# A minibinder against Bacteroidota phosphoribosylglycinamide formyltransferase

Target, phosphoribosylglycinamide formyltransferase: MKNLVLFASGSGSNAEKIIEHFKGSDQVRITHIYCNNPSAGIIQRAERLGVPCRVFDRESYKNGTVLKEVQSLRTDWIILAGFLWLIPADFVKAFPQRIVNIHPALLPKFGGKGMYGHFVHEAVVAAGEKESGITIHYVNEHYDEGATIFQSSFPVLPSDTPEDVAKKGQVLEHRDFPKVIESLVLPASS

Starting binder: PQWREDLANVVNVPDEKEIVEIADLHLRLLKGEKRRVLISMLKEKAAKFKDEELKRRLEEIIRKYE

Backbone model:
Amino acid sequence: MKNLVLFASGSGSNAEKIIEHFKGSDQVRITHIYCNNPSAGIIQRAERLGVPCRVFDRESYKNGTVLKEVQSLRTDWIILAGFLWLIPADFVKAFPQRIVNIHPALLPKFGGKGMYGHFVHEAVVAAGEKESGITIHYVNEHYDEGATIFQSSFPVLPSDTPEDVAKKGQVLEHRDFPKVIESLVLPASS
Amino acid sequence: PQWREDLANVVNVPDEKEIVEIADLHLRLLKGEKRRVLISMLKEKAAKFKDEELKRRLEEIIRKYE
Repeated sequence: MKNLVLFASGSGSNAEKIIEHFKGSDQVRITHIYCNNPSAGIIQRAERLGVPCRVFDRESYKNGTVLKEVQSLRTDWIILAGFLWLIPADFVKAFPQRIVNIHPALLPKFGGKGMYGHFVHEAVVAAGEKESGITIHYVNEHYDEGATIFQSSFPVLPSDTPEDVAKKGQVLEHRDFPKVIESLVLPASS
Repeated sequence: PQWREDLANVVNVPDEKEIVEIADLHLRLLKGEKRRVLISMLKEKAAKFKDEELKRRLEEIIRKYE
């Protein structure tokens, strides 16, 4: 049995797709959702899905309280599913190569501090990019700099709005992220 | 809409300094209603800043886009 914890800052649509994907699994269990925003949509979503949701604050995140909680759950993997805060060094040291993020662009383009969610799509359209996509990657101490695990792309049309780009990207997120997570945490052979 | 939630997350970061460091990028990327909404959120947050220098810097950035 592999124990996964999900971190989220927003609506939690990716978190929901991940939970649904592993529902009834005898190999993967989503034990908790951790959320840094008491107003986020993931909180109500977690209640409906029957997954415990821990809302935490800045101090408990920085002082190691959250890390100790995550470790006490016997966590094998941390999955960042729309989580926007930088991961502290002690998390990375405690979960080497076991923290995974999804970014709504074709990294290394449109990554870095402040480039998240809708802001990425505004930047893609403003730059005149002809494609965009998603990047699933390992996490280090720096925004969006860990090794790439998987990328998937879609065309950006001249008439696409940032909202159009977001919708196209979300289709790929929901399709690909749960599958990539499964292949990472449950390797098929040696 | 999703963009409103993403904008709200701008002011929900661990560090007041980080808000100030990225504010110009975020305001520059937005236009129209989205920019006005973000300006409103940043003004409300600035009023609660404990560091007066960071507060002054954020208020200067906001004025560039008003």

Nothing here has been measured; every structure and every outcome is a computed prediction.

## Design 1: K55R

The binder with K55R is predicted to match the starting design. Position 55 lies in the binder's helix 4, and neither lysine nor arginine makes a lasting contact with the target. Exchanging one positive side chain for another away from the interface appears to matter little, and the starting design remains the incumbent.

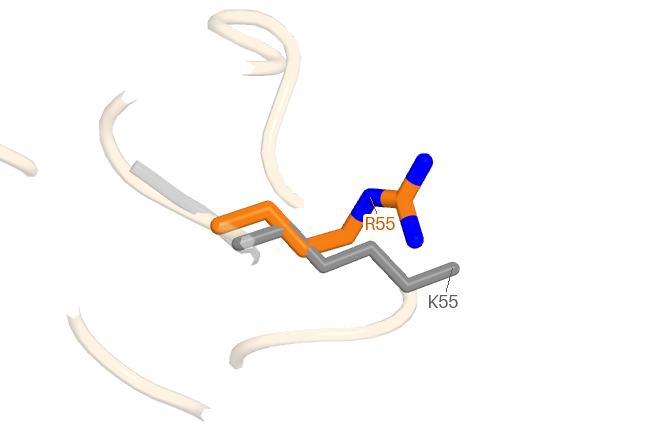
K55R, with no target residue near enough to draw; close-ups show the old side chain in gray, the new in orange and target residues in blue. In every panel, a dashed line is a polar contact in that particular model; the text goes by what most predictions agree on, which may be fewer bonds.

## Design 2: E5P

With E5P, the predicted interface is far worse than the incumbent's. E5, in helix 1, lies against the target's G10 and hydrogen-bonds to the backbone of its S11 and G41. The proline variant cannot be placed on the target with confidence. Proline has no polar side chain to make those bonds and may also distort the helix, so either effect could be responsible. E5 stays.

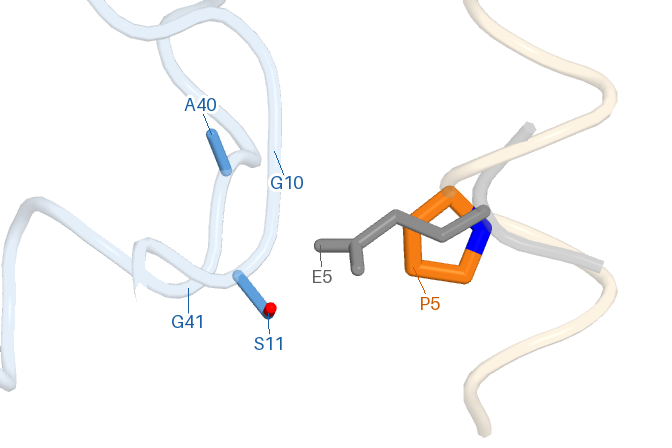
E5P overlaid on the incumbent's pose, with target G10, S11, A40 and G41.

## Design 3: N9Q

For N9Q, the prediction is better binding. In helix 1, N9 hydrogen-bonds to the target's N37 and touches its L84. Glutamine keeps the L84 contact, bonds to the backbone of target S9 instead, and packs against S9 and Y116. The extra methylene probably lets the amide reach a better site. The binder's L38 also picks up target F119. This design becomes the incumbent.

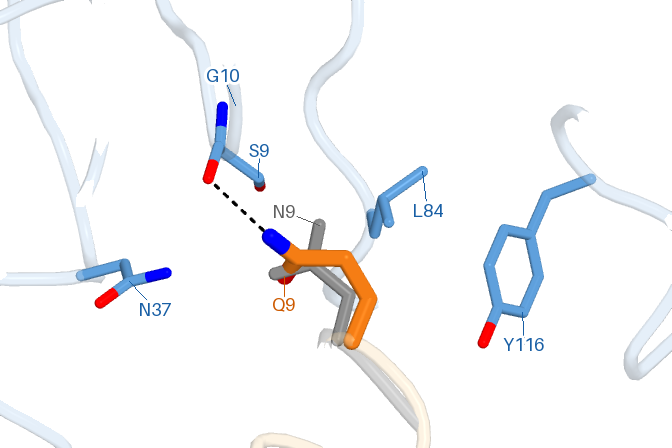
N9Q with target S9, G10, N37, L84 and Y116.

## Design 4: L29F

L29F is a large predicted regression from the incumbent. L29, in helix 2, rests against F119 and A123 on a target helix. With phenylalanine there is no reliable pose from which to read contacts. Both side chains are hydrophobic, so I suspect the rigid ring is too bulky for the space leucine occupies. The mutation is dropped.

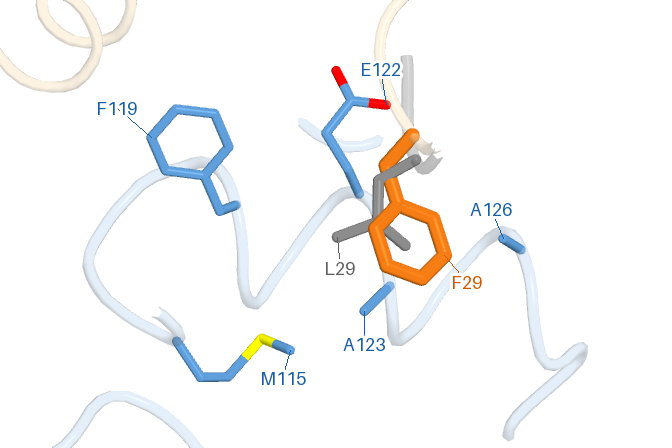
L29F with target M115, F119, E122, A123 and A126.

## Design 5: L30A

Should the binder carry L30A, its affinity is expected to fall sharply. L30 sits in the loop after helix 2 and covers the target's F119 and E122. Alanine holds neither contact, and the backbone hydrogen bond from binder D6 to target Y116 also disappears. A methyl group is presumably too short to bury this nonpolar surface. L30 is kept.

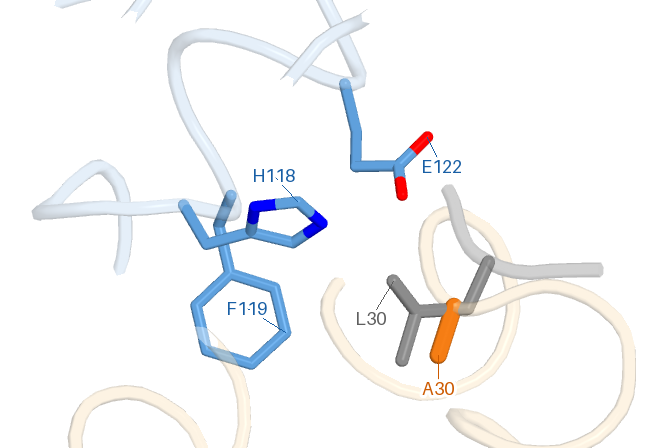
L30A with target H118, F119 and E122.

## Design 6: K34Y

The predicted outcome of K34Y is a loss of affinity. From helix 3, K34 packs against and hydrogen-bonds to the target's H118 while forming salt bridges with its E122 and E163. Tyrosine still lies on H118 and bonds to E163, but a neutral phenol cannot replace the ion pairs, which is the likely cost. Binder L25 also loses target M115. Lysine stays.

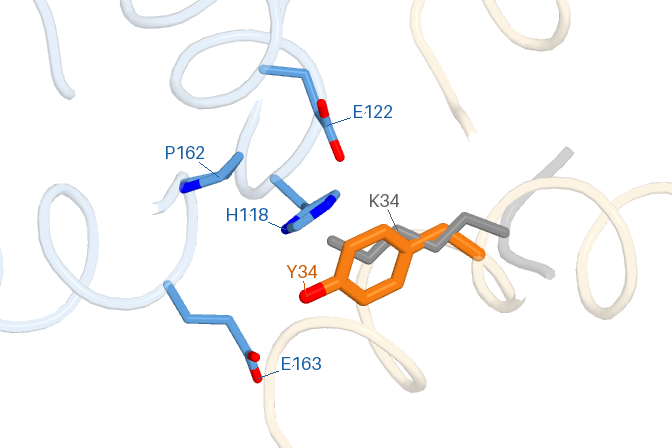
K34Y with target H118, E122, P162 and E163.

## Design 7: L38K

The binder with L38K is predicted to underperform the incumbent. L38, in helix 3, packs against the target's F119, whereas lysine only grazes it. A flexible, charged side chain is probably a poorer partner for this ring than leucine. A new contact between binder V13 and target W85 does not make up the difference, and the mutation is set aside.

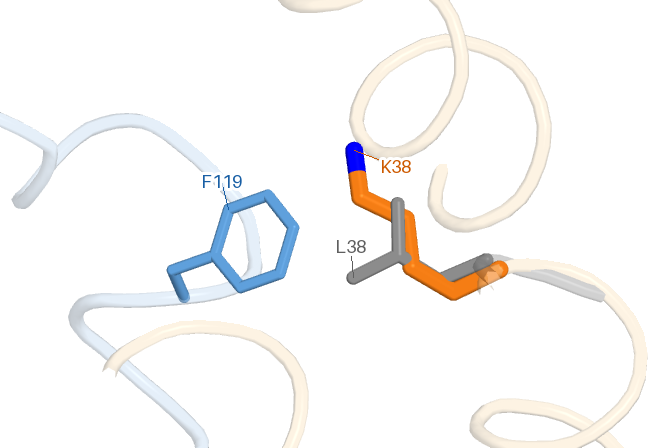
L38K with target F119.

## Design 8: L29I

With L29I, the modelled interface is worse than the incumbent's. Isoleucine keeps the target's F119 but trades A123 for M115 and E122. Moving the branch point to the beta carbon changes where the bulk sits and is somewhat less favorable in a helix. Taken with L29F, this suggests the site wants leucine's shape as well as its hydrophobicity. L29 remains.

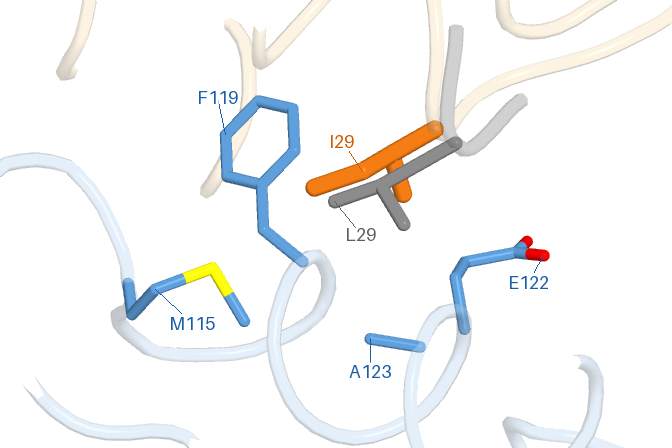
L29I with target M115, F119, E122 and A123.

## Design 9: D6N

For D6N, the prediction is much weaker binding. D6, in helix 1, packs against the target's G117 and H118, accepts a hydrogen bond from the H118 backbone, and bonds through its own backbone to Y116. Asparagine retains only the packing on H118. H118 lies at the start of a target helix, where exposed backbone NH groups suit a carboxylate, so losing the charge may undo an anchor.

The effects spread: binder W3 leaves H118, and binder Q9 loses its S9 bond and Y116 contact. New contacts from binder V13 to target W85 and binder E18 to target R58 do not compensate. D6 is retained.

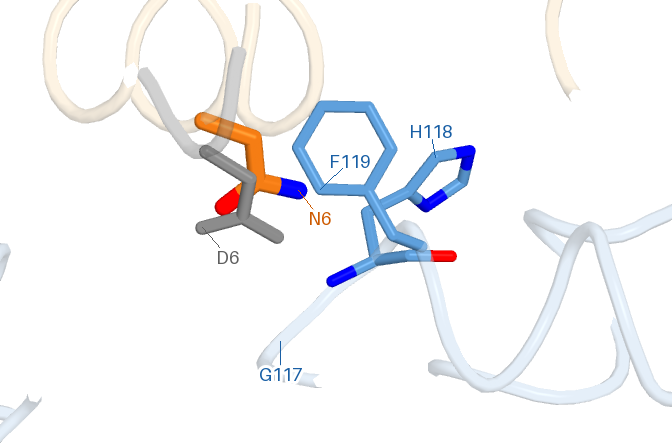
D6N with target G117, H118 and F119.

## Design 10: L25I

L25I is a predicted step back from the incumbent. L25, in helix 2, packs against the target's M115, while isoleucine merely brushes M115 and K113. Leucine branches farther from the backbone, which probably brings its methyl groups into fuller contact with the methionine. The incumbent stands.

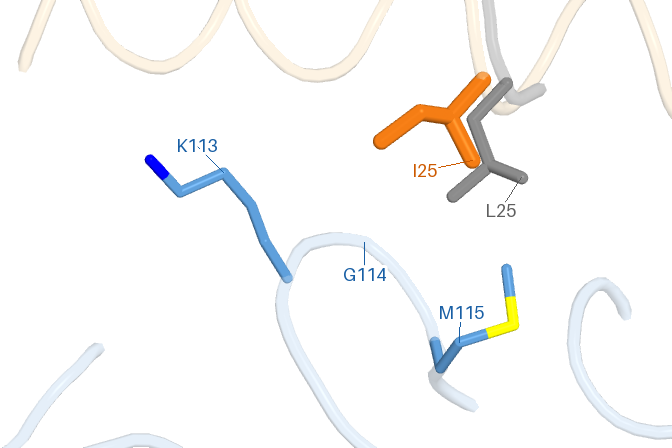
L25I with target K113, G114 and M115.

## Design 11: L7R

Should the binder carry L7R, its predicted affinity drops steeply. L7 presses on the target's F119 from helix 1, and arginine hardly engages the ring. Binder D6 and Q9 also lose contacts with target Y116, and binder K34 loses its packing on H118. As at position 38, a long charged residue seems ill suited to the hydrophobic cluster around F119. L7 stays.

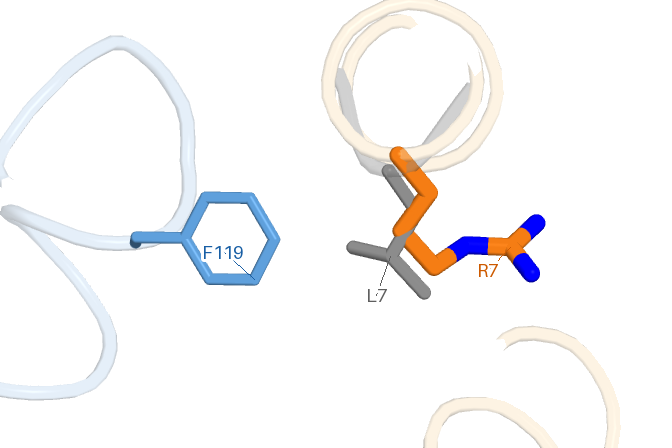
L7R with target F119.

## Design 12: I22W

The expected outcome of I22W is weaker binding. Isoleucine and tryptophan at this helix 2 position both lie against the target's K113 and G114, so the larger ring finds no new partner. Binder L25, a turn away, loses target M115. The indole may be nudging the helix off the target loop, though the contacts do not establish that. The mutation is discarded.

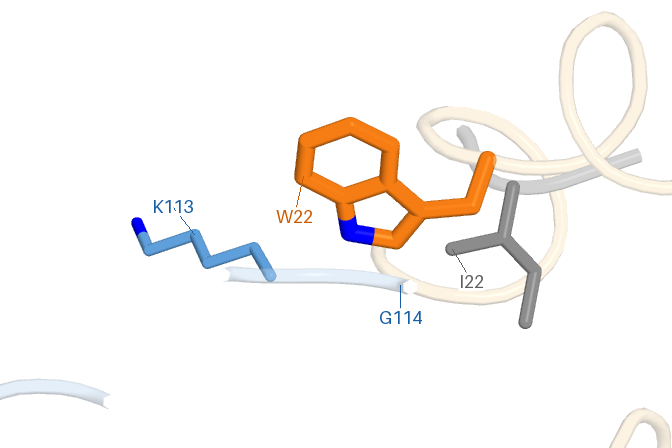
I22W with target K113 and G114.

## Design 13: N12H

The binder with N12H is predicted to perform about as well as the incumbent. N12, in helix 1, bonds to the target's W85 through its own backbone, and histidine preserves this. The imidazole also packs against and hydrogen-bonds to target N37, but the contacts do not explain why that brings no benefit. N12 is kept.

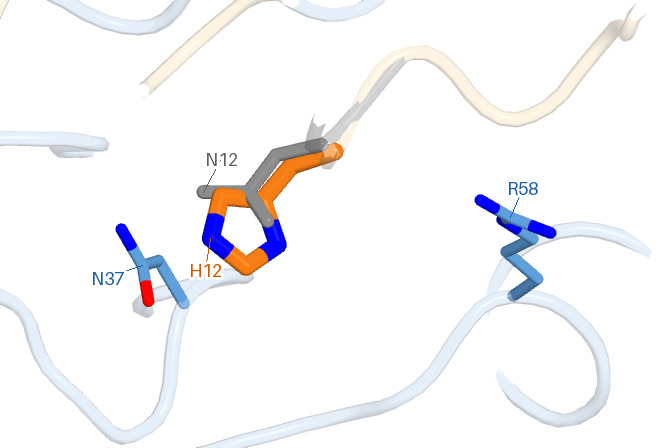
N12H with target N37 and R58.

## Design 14: P14F

With P14F, the predicted interface is better than the incumbent's. In the loop after helix 1, P14 touches the target's R58 and W85 and makes a backbone hydrogen bond to R58. Phenylalanine gives these up to pack against target L84 and Y116. Next door, binder V13 gains packing on target N37 and L84 and a backbone bond to W85.

The ring probably buries more nonpolar surface, and removing proline may let the loop settle differently. P14F joins N9Q in the new incumbent.

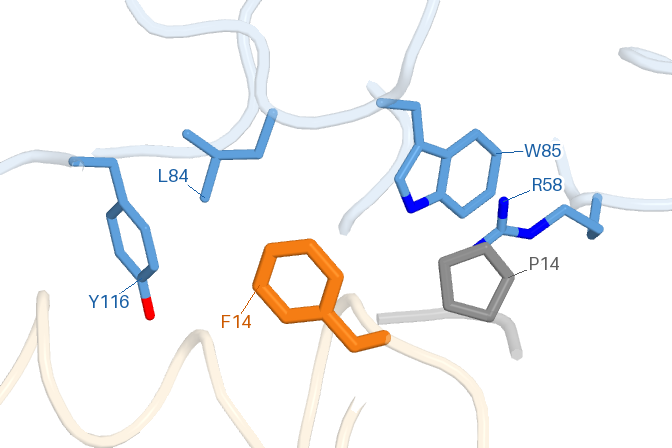
P14F with target R58, L84, W85 and Y116.

## Design 15: E21Q

For E21Q, the prediction is no real difference. E21, in helix 2, forms a salt bridge with the target's K113, and glutamine replaces it with a hydrogen bond to the same lysine. A neutral polar partner seems sufficient here, perhaps because water weakens the ion pair. With nothing gained, E21 stays.

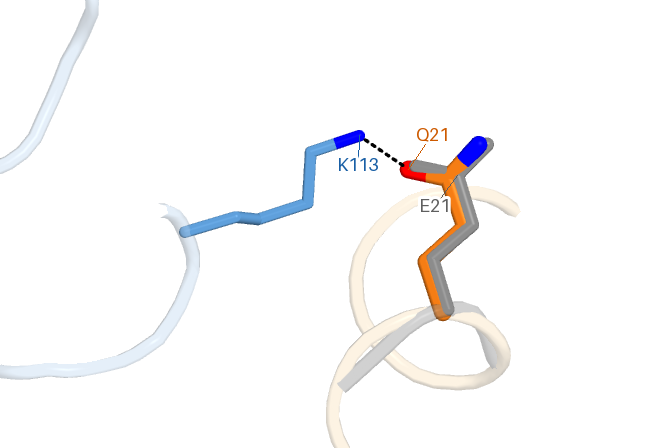
E21Q with target K113.

## Design 16: L30Y

L30Y is a large predicted setback. Tyrosine touches the target's F119 and E122 just as leucine does, but other contacts give way: binder W3 loses target E163, binder K34 its packing on H118, and binder L38 its hold on F119. Binder L29 gains target E122 and binder V13 a backbone bond to target R58, without rescuing the design. With alanine apparently too small and tyrosine probably crowding its neighbors, position 30 looks tightly limited in size. Leucine remains.

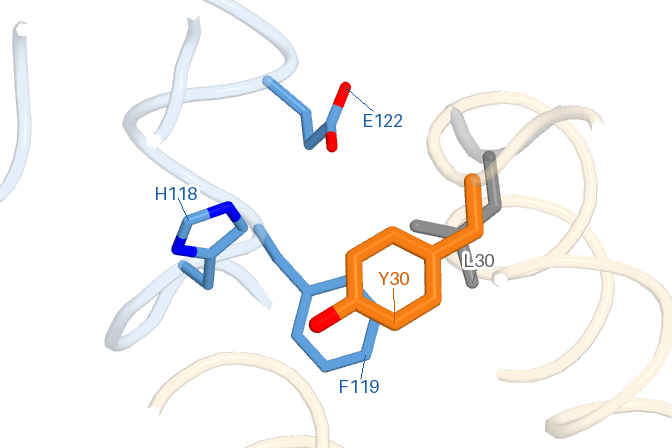
L30Y with target H118, F119 and E122.

## Design 17: D6E

Should the binder carry D6E, its affinity is expected to hold steady. Glutamate keeps the packing on target G117 and H118 and the hydrogen bond to the H118 backbone. The bond to target Y116 is lost at no evident cost. Set beside D6N, this suggests that the carboxylate matters more than side-chain length. The incumbent keeps D6.

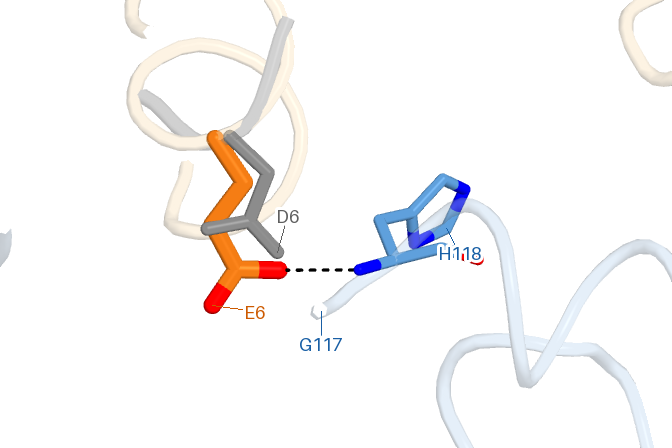
D6E with target G117 and H118.

## Design 18: F14L

The predicted outcome of F14L is reduced affinity. Where F14 packs against the target's L84 and Y116, leucine makes only glancing contact with R58 and Y116. Binder V10 gains packing on Y116, and binder V13 gains contacts with target N36 and R58. However, binder D6 loses target Y116 and G117, and binder Q9 loses its bond to target S9. Phenylalanine seems to fill this site better than either leucine or proline, and it is retained.

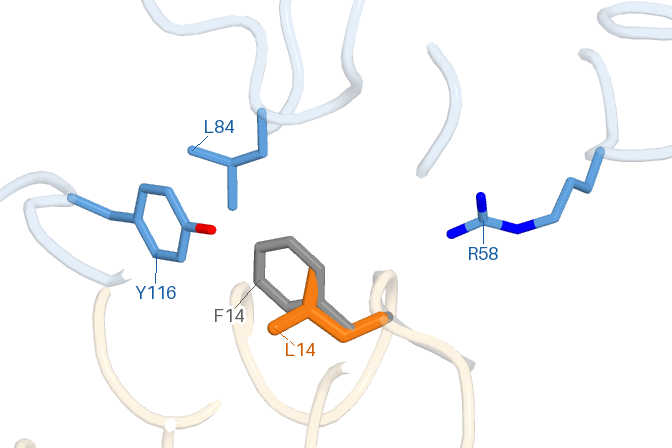
F14L with target R58, L84 and Y116.

## What the target wants

The best design overall is design 14, carrying N9Q/P14F. Its interface is modelled with confidence, and it is predicted to bind far better than the starting design.

Final binder: PQWREDLAQVVNVFDEKEIVEIADLHLRLLKGEKRRVLISMLKEKAAKFKDEELKRRLEEIIRKYE

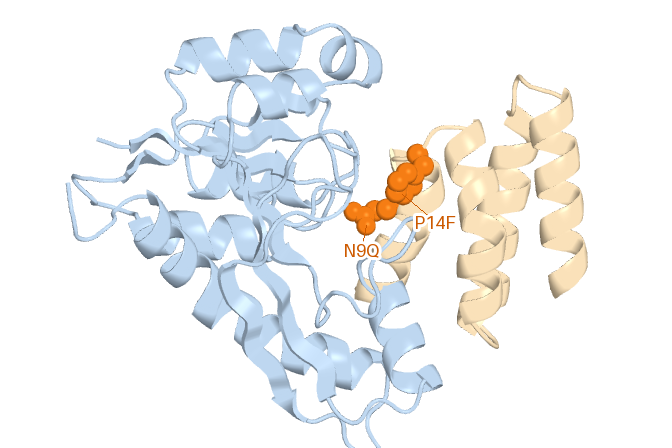
The final complex, with the target in pale blue, the binder in pale orange and side chains that differ from the start as orange spheres.

The predictions favor a close-fitting hydrophobic cluster around the target's F119, built from binder L7, L29, L30 and L38, with L25 on neighboring M115. Leucine beats every alternative tried at these positions. Binder V10 and H26 also touch F119 but are untested.

Beside this cluster, the models prefer a carboxylate at binder position 6 for the backbone of target H118, and lysine at 34 for target E122 and E163. Both gains come around target L84 and Y116, from glutamine at binder position 9, which also reaches the S9 backbone, and phenylalanine at 14. Binder positions 12, 21 and 55 tolerate the one replacement tried at each.

The predictions argue against charged residues facing F119, aromatic rings at binder positions 22, 29 and 30, isoleucine at 25 or 29, a shortened side chain at 30 or 14, neutral residues at 6 or 34, and proline at 5.